# Shaping a nanobody against a DUF1659 protein

Our target was a DUF1659 domain-containing protein from Rummeliibacillus, possibly just one domain of it. The site we will look at spanned strand residues, neighbouring loops and a short stretch of helix.

Here is the target: MATKTFEKGTLRIKFSTGVNTQGQMIEKTKAFQNVARDAQVENLAAVGTALASLFAHEWIGTGILMQESIQQ

And here is the starting binder, a nanobody: QVQLVESGGGLVQAGGSLRLSCAASGFTGRILVMHWYRQAPGKEREWVAAIFPGKGITHYADSVKGRFTISRDNAKNTVYLQMNSLKPEDTAVYYCNVISISSGGILNDYWGQGTQVTVSA

The two are predicted to dock like this:
């Protein structure tokens, strides 16, 4: 019987450091490791906003990446 | 149905001032950045200024720094371009551009129809 096993979670914050000479946004991503398997999405959104508020740059969005393995 | 309506263009003598407005409506996502662009006859469209309404961070092309000011009225979803010390080289159609972000992280790009600015020598 196959099961899923949680391996790691990553919080990713995308922000803009400015615009280039053609007006296109310059995007950067910061990754924060050790997101818990059962972290609540509302709490992750709040953490993302709080972390983004510490940057001098404009927040674009917050995302998560969850990695799991399939065990047989 | 997103709409961007520019206004405030016209004819002005060199050294004069104009204030452009762009009224934005119909957005369902978060406005991430608002721009002004311009295009003179026979030339490529060029970027002029940007404002990020979150923290109010502004950026300007070198050709307009110190003369133009981009600003936003949060209550009306309107962006402005105050143009001072106008030169004949500023003659162009000025376009409003808005980038919004939807809940899925998708960026959407909207353009207005433009307003003519003519600066006479």
């Amino acid at each position: 019987m196959a099961t899923k096993t949680f391996e790691k979670g990553t919080l990713r914050i995308k922000f803009s450091t400015g615009v280039n000479t053609q007006g296109q946004m310059i995007e950067k991503t910061k990754a924060f490791q050790n997101v818990a398997r059962d972290a609540q999405v509302e709490n992750l959104a709040a953490v993302g906003t709080a972390l983004a508020s510490l940057f001098a740059h404009e927040w674009i969005g917050t995302g998560i990446l969850m990695q799991e393995s399939i065990q047989q | 149905q997103v709409q961007l309506v520019e206004s405030g263009g016209g004819l002005v003598q060199a050294g004069g001032s104009l204030r452009l407005s762009c009224a934005a409506s119909g957005f369902t996502g978060r406005i991430l950045v608002m721009h002004w662009y311009r295009q003179a006859p026979g030339k490529e469209r060029e970027w002029v200024a940007a404002i990020f309404p979150g923290k109010g961070i502004t950026h300007y092309a070198d050709s307009v720094k110190g003369r133009f000011t981009i600003s936003r009225d949060n209550a009306k979803n309107t962006v402005y371009l105050q143009m001072n010390s106008l030169k004949p080289e500023d003659t162009a159609v000025y376009y409003c551009n808005v980038i919004s972000i939807s809940s899925g992280g998708i960026l959407n790009d909207y353009w207005g129809q433009g307003t003519q600015v003519t600066v006479s020598a």

Every structure and binding effect you will meet was predicted by computer, and none was measured at the bench. In each round, a script made substitutions in the best design so far, which I will call the reference. Substitutions always belong to the binder, whose three variable loops are CDR1, CDR2 and CDR3. Numbering runs sequentially along each chain, without an antibody scheme.

## Round 1: L32F + I101T

We began with an aromatic ring for L32 in CDR1 and a small polar threonine for I101 in CDR3. The starting design could not be placed reliably on the target, so neither old residue had known partners. The pair was predicted to be harmless, but no improvement. Placement remained uncertain, and the start stayed the reference.

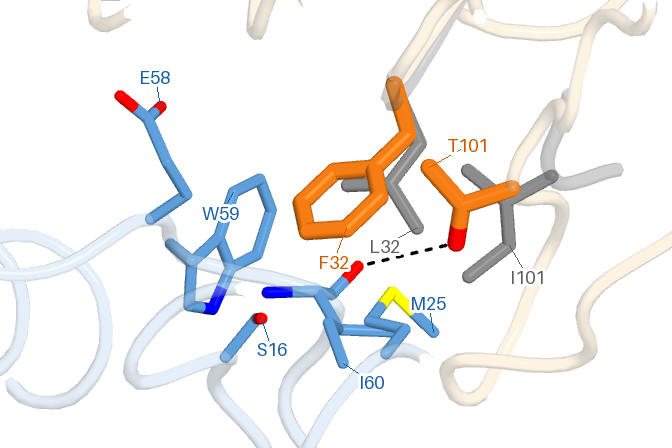
L32F + I101T near target S16, M25, E58, W59 and I60, with old side chains gray, new ones orange and target residues blue. Dashes in these pictures mark polar contacts in a single prediction; the text goes by what most predictions agree on, which may be fewer bonds.

## Round 2: R30E + H35Y + K55Q

Next, CDR1 had the charge of R30 reversed and H35 changed to tyrosine, while K55 in CDR2 became neutral. Their original contacts were unknown. This variant was predicted to bind more weakly, and without a trustworthy structure I cannot tell you why.

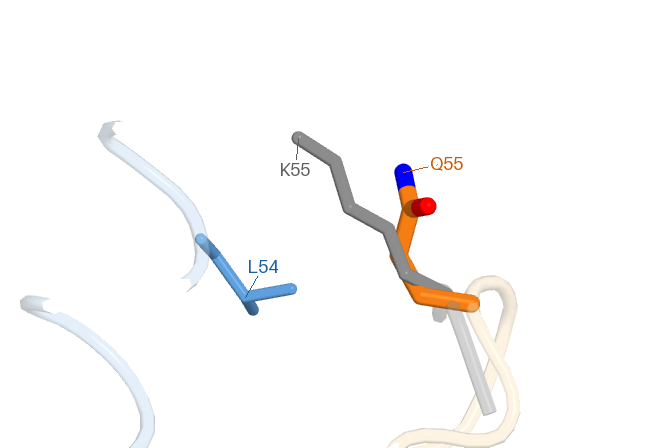
K55Q near target L54, with the old binder overlaid on the new pose.

## Round 3: L32I + G54R + H59L

Here L32 became its isomer, and CDR2 received an arginine for G54 and a leucine for H59, all at positions without established partners. The combination was predicted to be harmful. No dependable binding geometry emerged to explain it.

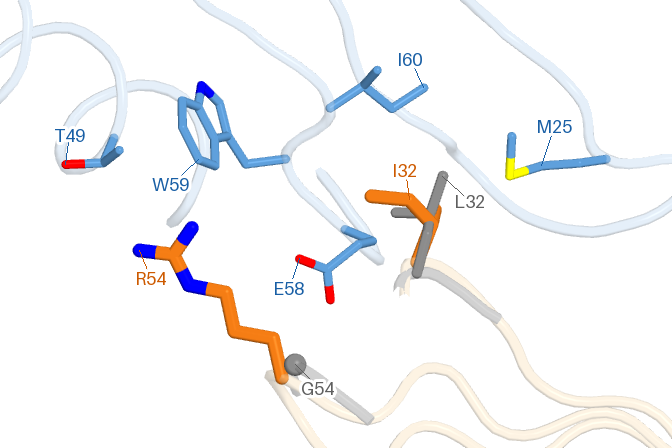
L32I + G54R with target M25, T49, E58, W59 and I60.

## Round 4: R30L + H35Y

Tyrosine returned at position 35, now with a hydrophobic leucine replacing R30. What the old residues touched was still unknown. Weaker binding was predicted, again with no settled placement. Although round 2 shared H35Y, both variants also removed R30, so we cannot separate the effects.

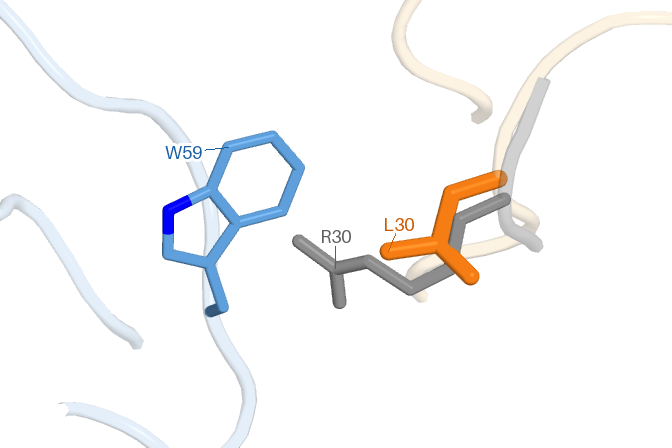
R30L near target W59, with the old binder overlaid on the new pose.

## Round 5: F52K + I101V

This round exchanged the CDR2 ring of F52 for a charged lysine and shortened I101 by one carbon. Neither had contacts we could assign. The substitutions were predicted to be harmful, and the modelled complex was too uncertain to suggest a cause.

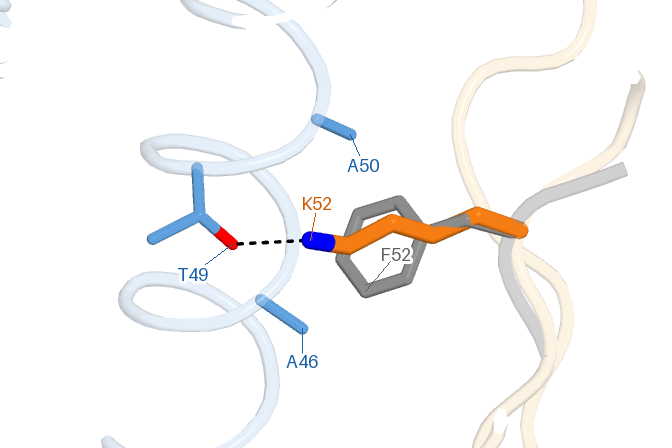
F52K near target A46, T49 and A50, with the old binder overlaid on the new pose.

## Round 6: R30D + K55L

Two positive residues, their partners still undefined, gave way to aspartate and leucine. The resulting nanobody was predicted to bind more weakly. It found no convincing position on the target, leaving the reason open.

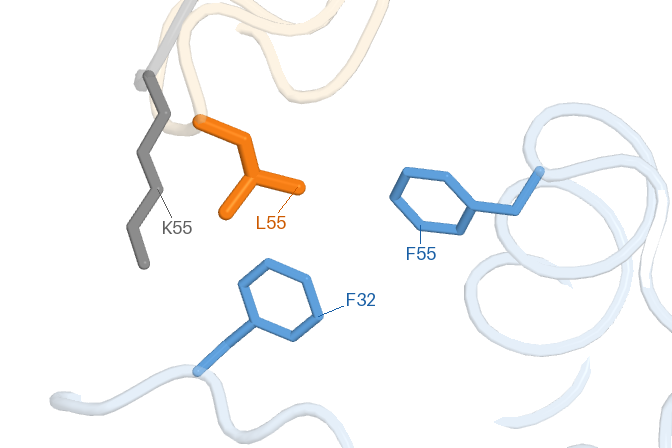
K55L near target F32 and F55, with the old binder overlaid on the new pose.

## Round 7: L32K + F52Y

Now L32 became lysine and F52 gained a hydroxyl, adding polarity at two positions with no known contacts. This was predicted to be harmful, with no reliable interface to interpret. Our reference was therefore still the starting design.

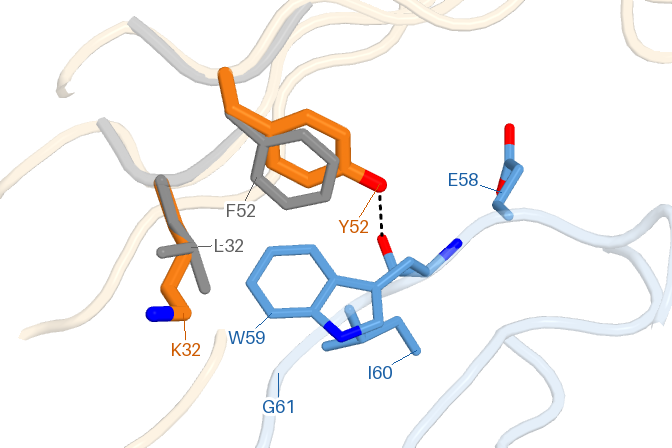
L32K + F52Y near target E58, W59, I60 and G61, with the old binder overlaid on the new pose.

## Round 8: L32H + L107F

Two leucines without assignable partners were replaced by rings: histidine in CDR1 and phenylalanine in CDR3. The variant was predicted to bind far more tightly, and it became the reference.

We now had an interface to read. Binder H32 hydrogen-bonded to target S16 and the backbone of W59, while resting against M25, E58 and I60. Binder F107 also lay against target M25 and I60. Histidine probably suited this partly polar spot because it can both pack and hydrogen-bond, while phenylalanine covered the hydrophobic surface beside it. They arrived together, so the credit belongs to the pair.

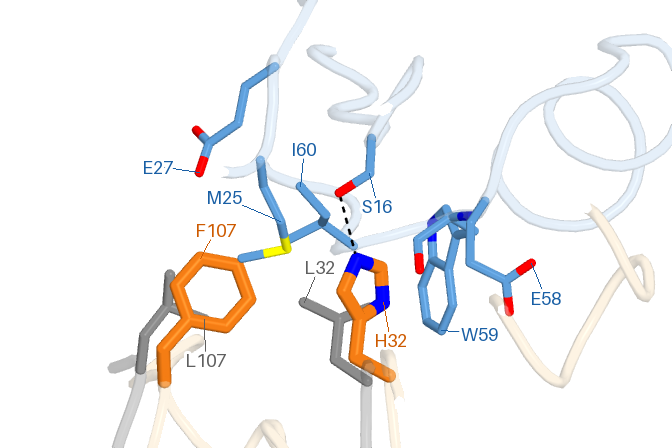
L32H + L107F with target S16, M25, E27, E58, W59 and I60.

## Round 9: R30F + G54R

Phenylalanine replaced R30, which had leaned on target W59 and hydrogen-bonded to the backbone of W59 and I60. Arginine replaced G54, whose backbone had bonded to target E58. Much weaker binding was predicted, and the binder lost its clear placement. A phenylalanine side chain cannot supply arginine's hydrogen bonds, a plausible cause, though bulk at position 54 may also have mattered.

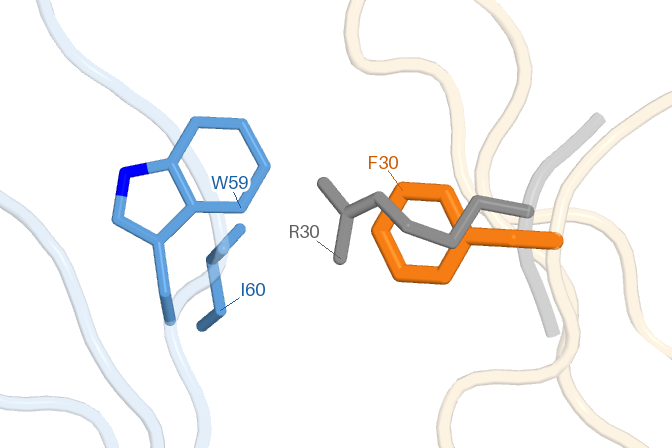
R30F beside target W59 and I60.

## Round 10: F52L + P53I

Two CDR2 neighbours became branched aliphatic residues. F52 had covered target S16, G18, V19 and E58, whereas P53 only grazed E58. The pair was predicted to be very harmful, and no new contacts could be trusted. Perhaps leucine could not match the ring's broad, flat face, although removing proline might also have altered the loop.

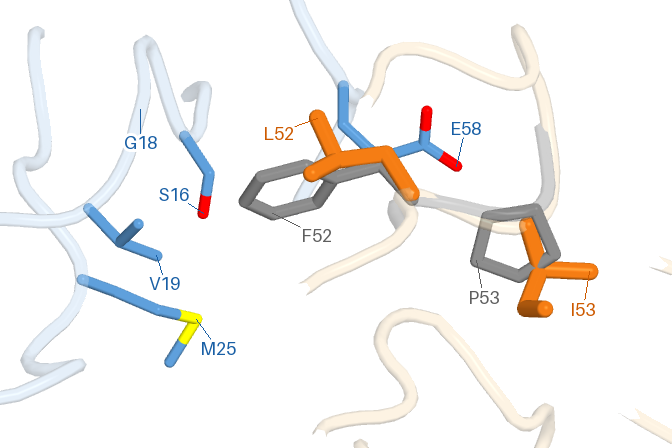
F52L + P53I overlaid on the earlier pose, with target S16, G18, V19, M25 and E58.

## Round 11: R30D + H32L + F107L

This round put aspartate at position 30 and restored both original leucines. R30 had held the target backbone at W59 and I60, H32 had bonded to target S16 and W59, and F107 had met target M25 and I60. The variant was predicted to bind far more weakly, and its orientation became uncertain. That fits round 8, since this was simply the starting design plus R30D.

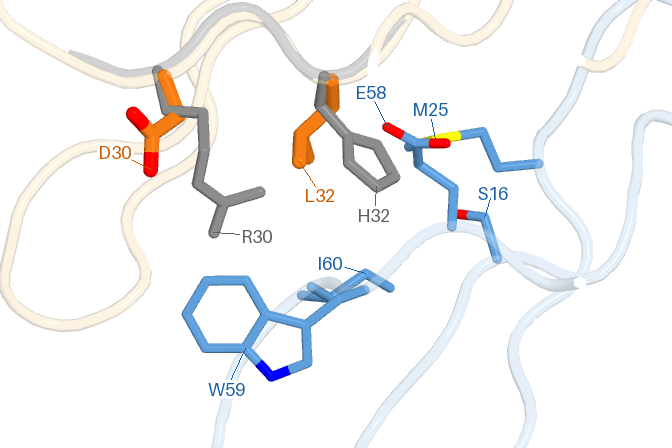
R30D + H32L overlaid on the earlier pose, with target S16, M25, E58, W59 and I60.

## Round 12: R30D + K55L

The substitutions of round 6 reappeared on the newer reference. Here both old side chains had hydrogen-bonded to target backbone, R30 at W59 and I60, and K55 at F55. The change was predicted to be strongly harmful, leaving no credible docking arrangement. Backbone carbonyls need hydrogen-bond donors, and I would infer that losing two donor side chains was costly.

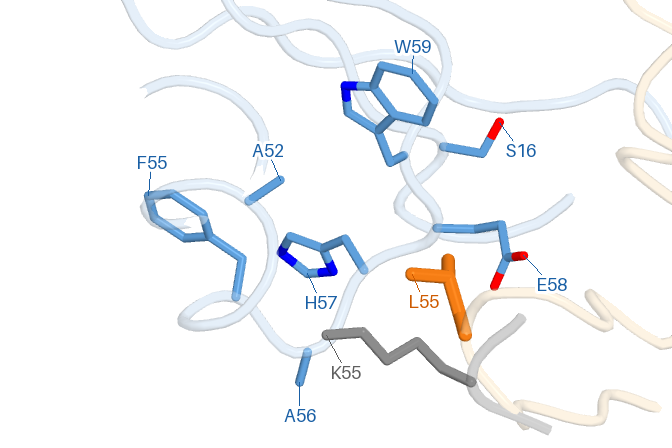
K55L overlaid on the earlier pose, with target residues including A52, F55, A56, H57 and E58.

## Round 13: P53V + I57H

In CDR2, valine replaced P53, which had brushed target E58, and histidine replaced I57, which had only skimmed target A56 and H57. Tighter binding was predicted, and both were carried into a new reference.

V53 made no lasting contact, but binder H57 packed against target E58 and hydrogen-bonded to it through both side chain and backbone. Binder G56 added a backbone bond to that glutamate, and K55 settled against target A56 and E58, while binder A50 lost touch with target V19. A polar partner for E58 probably helped, though valine may have contributed by reshaping the loop.

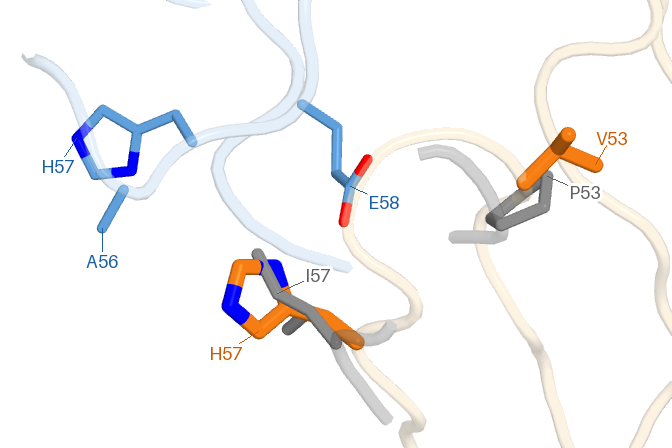
P53V + I57H with target A56, H57 and E58.

## Round 14: V33E + G56Y + F107P

Each loop received one substitution. V33 had touched target M25, the G56 backbone had bonded to target E58, and F107 had spanned target M25, E27 and I60. Together, the changes were predicted to be harmful, so the reference stood.

E33 and P107 both still reached target M25, but proline missed E27 and I60, and Y56 scarcely met E58. Binder F52 lost target M25, and binder H57 lost its packing and backbone bond with E58, although K55 gained contact with target H57. Thinner coverage of the hydrophobic patch was one likely cost.

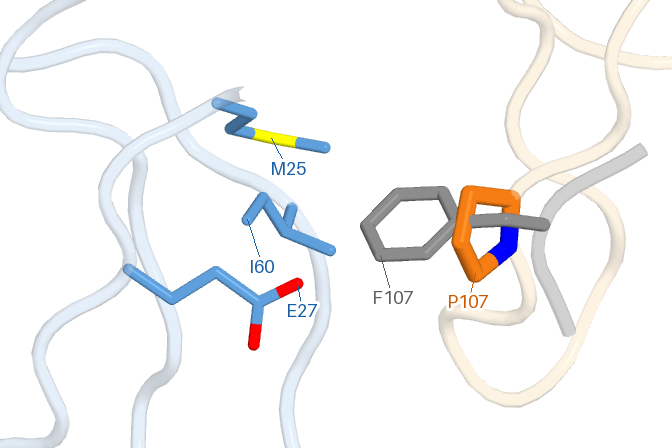
F107P beside target M25, E27 and I60.

## Round 15: F52W + I101F

Two hydrophobic residues grew larger. F52 had sat against target S16, V19, M25 and E58, and I101 against target I60. This design was predicted to bind much more weakly and could not be positioned with confidence. One or both larger side chains may have crowded the interface, but we have no contacts to confirm that.

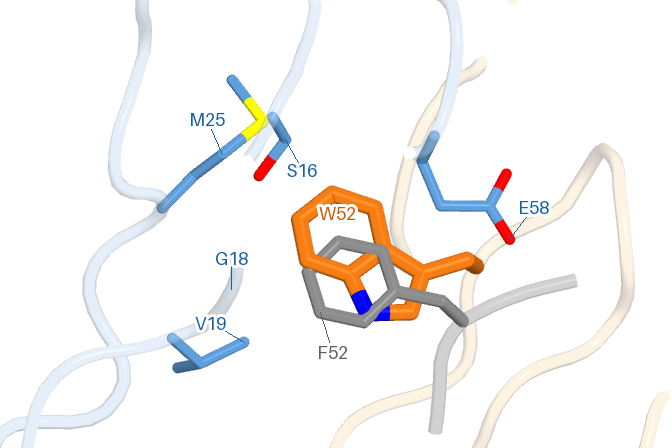
F52W with target S16, G18, V19, M25 and E58.

## Round 16: V33I + G54N + K55R

V33, which touched target M25, gained a carbon, and G54, in faint contact with target E58, became asparagine. Arginine replaced K55, which had bonded to the target F55 backbone, packed against A56 and E58, and bonded to E58 through its own backbone. The trio was predicted to be helpful and gave us a new reference.

R55 kept those contacts and added hydrogen bonds to the target backbone at A52 and H57. N54 made a backbone bond to target E58, and I33 stayed on M25. In exchange, binder G56 and H57 lost their backbone bonds to target E58, and the histidine's packing moved to A56. Arginine's ability to reach several carbonyls at once could explain the gain, but it was never tested alone.

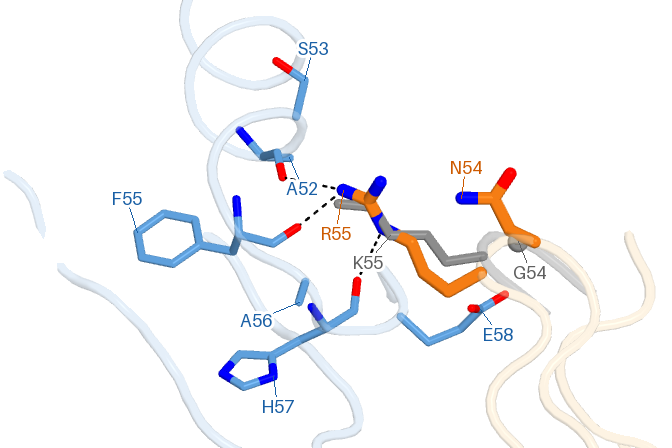
G54N + K55R with target A52, S53, F55, A56, H57 and E58.

## Round 17: H32L + F52P + H59R

Leucine replaced H32, which had bonded to target S16 and contacted M25, E58 and I60. Proline replaced F52, which had covered target S16, G18, V19, M25 and E58, and arginine replaced H59, a neighbour of target V19. Far weaker binding was predicted, with no reliable placement. Removing two broadly connected aromatic side chains probably contributed, though the arginine's part is unknown.

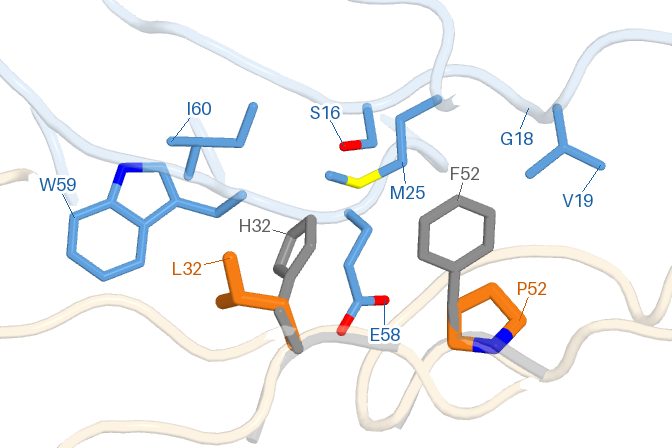
H32L + F52P overlaid on the earlier pose, with target S16, G18, V19, M25, E58, W59 and I60.

## The resulting design and what the target favored

The best design came from round 16 and carried L32H + V33I + P53V + G54N + K55R + I57H + L107F. It was predicted to bind far more tightly than the start, with moderate confidence in its modelled interface.

Here is its sequence: QVQLVESGGGLVQAGGSLRLSCAASGFTGRIHIMHWYRQAPGKEREWVAAIFVNRGHTHYADSVKGRFTISRDNAKNTVYLQMNSLKPEDTAVYYCNVISISSGGIFNDYWGQGTQVTVSA

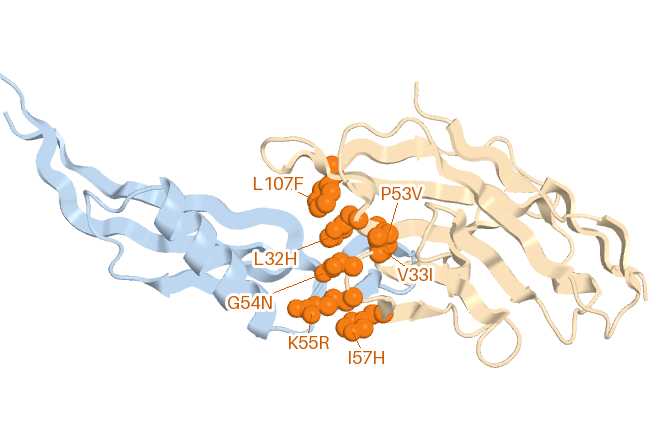
The whole final complex, with the target pale blue, the binder pale orange and side chains that differ from the start as orange spheres.

So what should you take away? Substitutions always came in groups, so these preferences are inferences.

First, the predictions favored covering target M25 and I60 with hydrophobic side chains. Binder F107 reached both, supported by I33 and I99 on M25 and I101 on I60. Beside them, position 32 favored histidine, which could pack there while hydrogen-bonding to target S16.

Second, they favored long hydrogen-bond donors facing the target backbone: binder R30 for W59 and I60, and binder R55 for A52, F55 and H57. The CDR2 backbone at positions 54 and 55 also held target E58.

Third, they favored keeping phenylalanine at binder position 52, across target S16, G18, V19, M25 and E58. Binder H35, H59 and framework W47 extended that surface over target V19 and T21 through G23.

As for what to avoid, every variant that replaced R30 or F52, or removed the positive charge at position 55, was predicted to bind more weakly. So were combinations that took away H32 or F107. The predictions favored preserving those rings and donors together, with close packing over the target's hydrophobic patch and hydrogen bonds along its exposed backbone.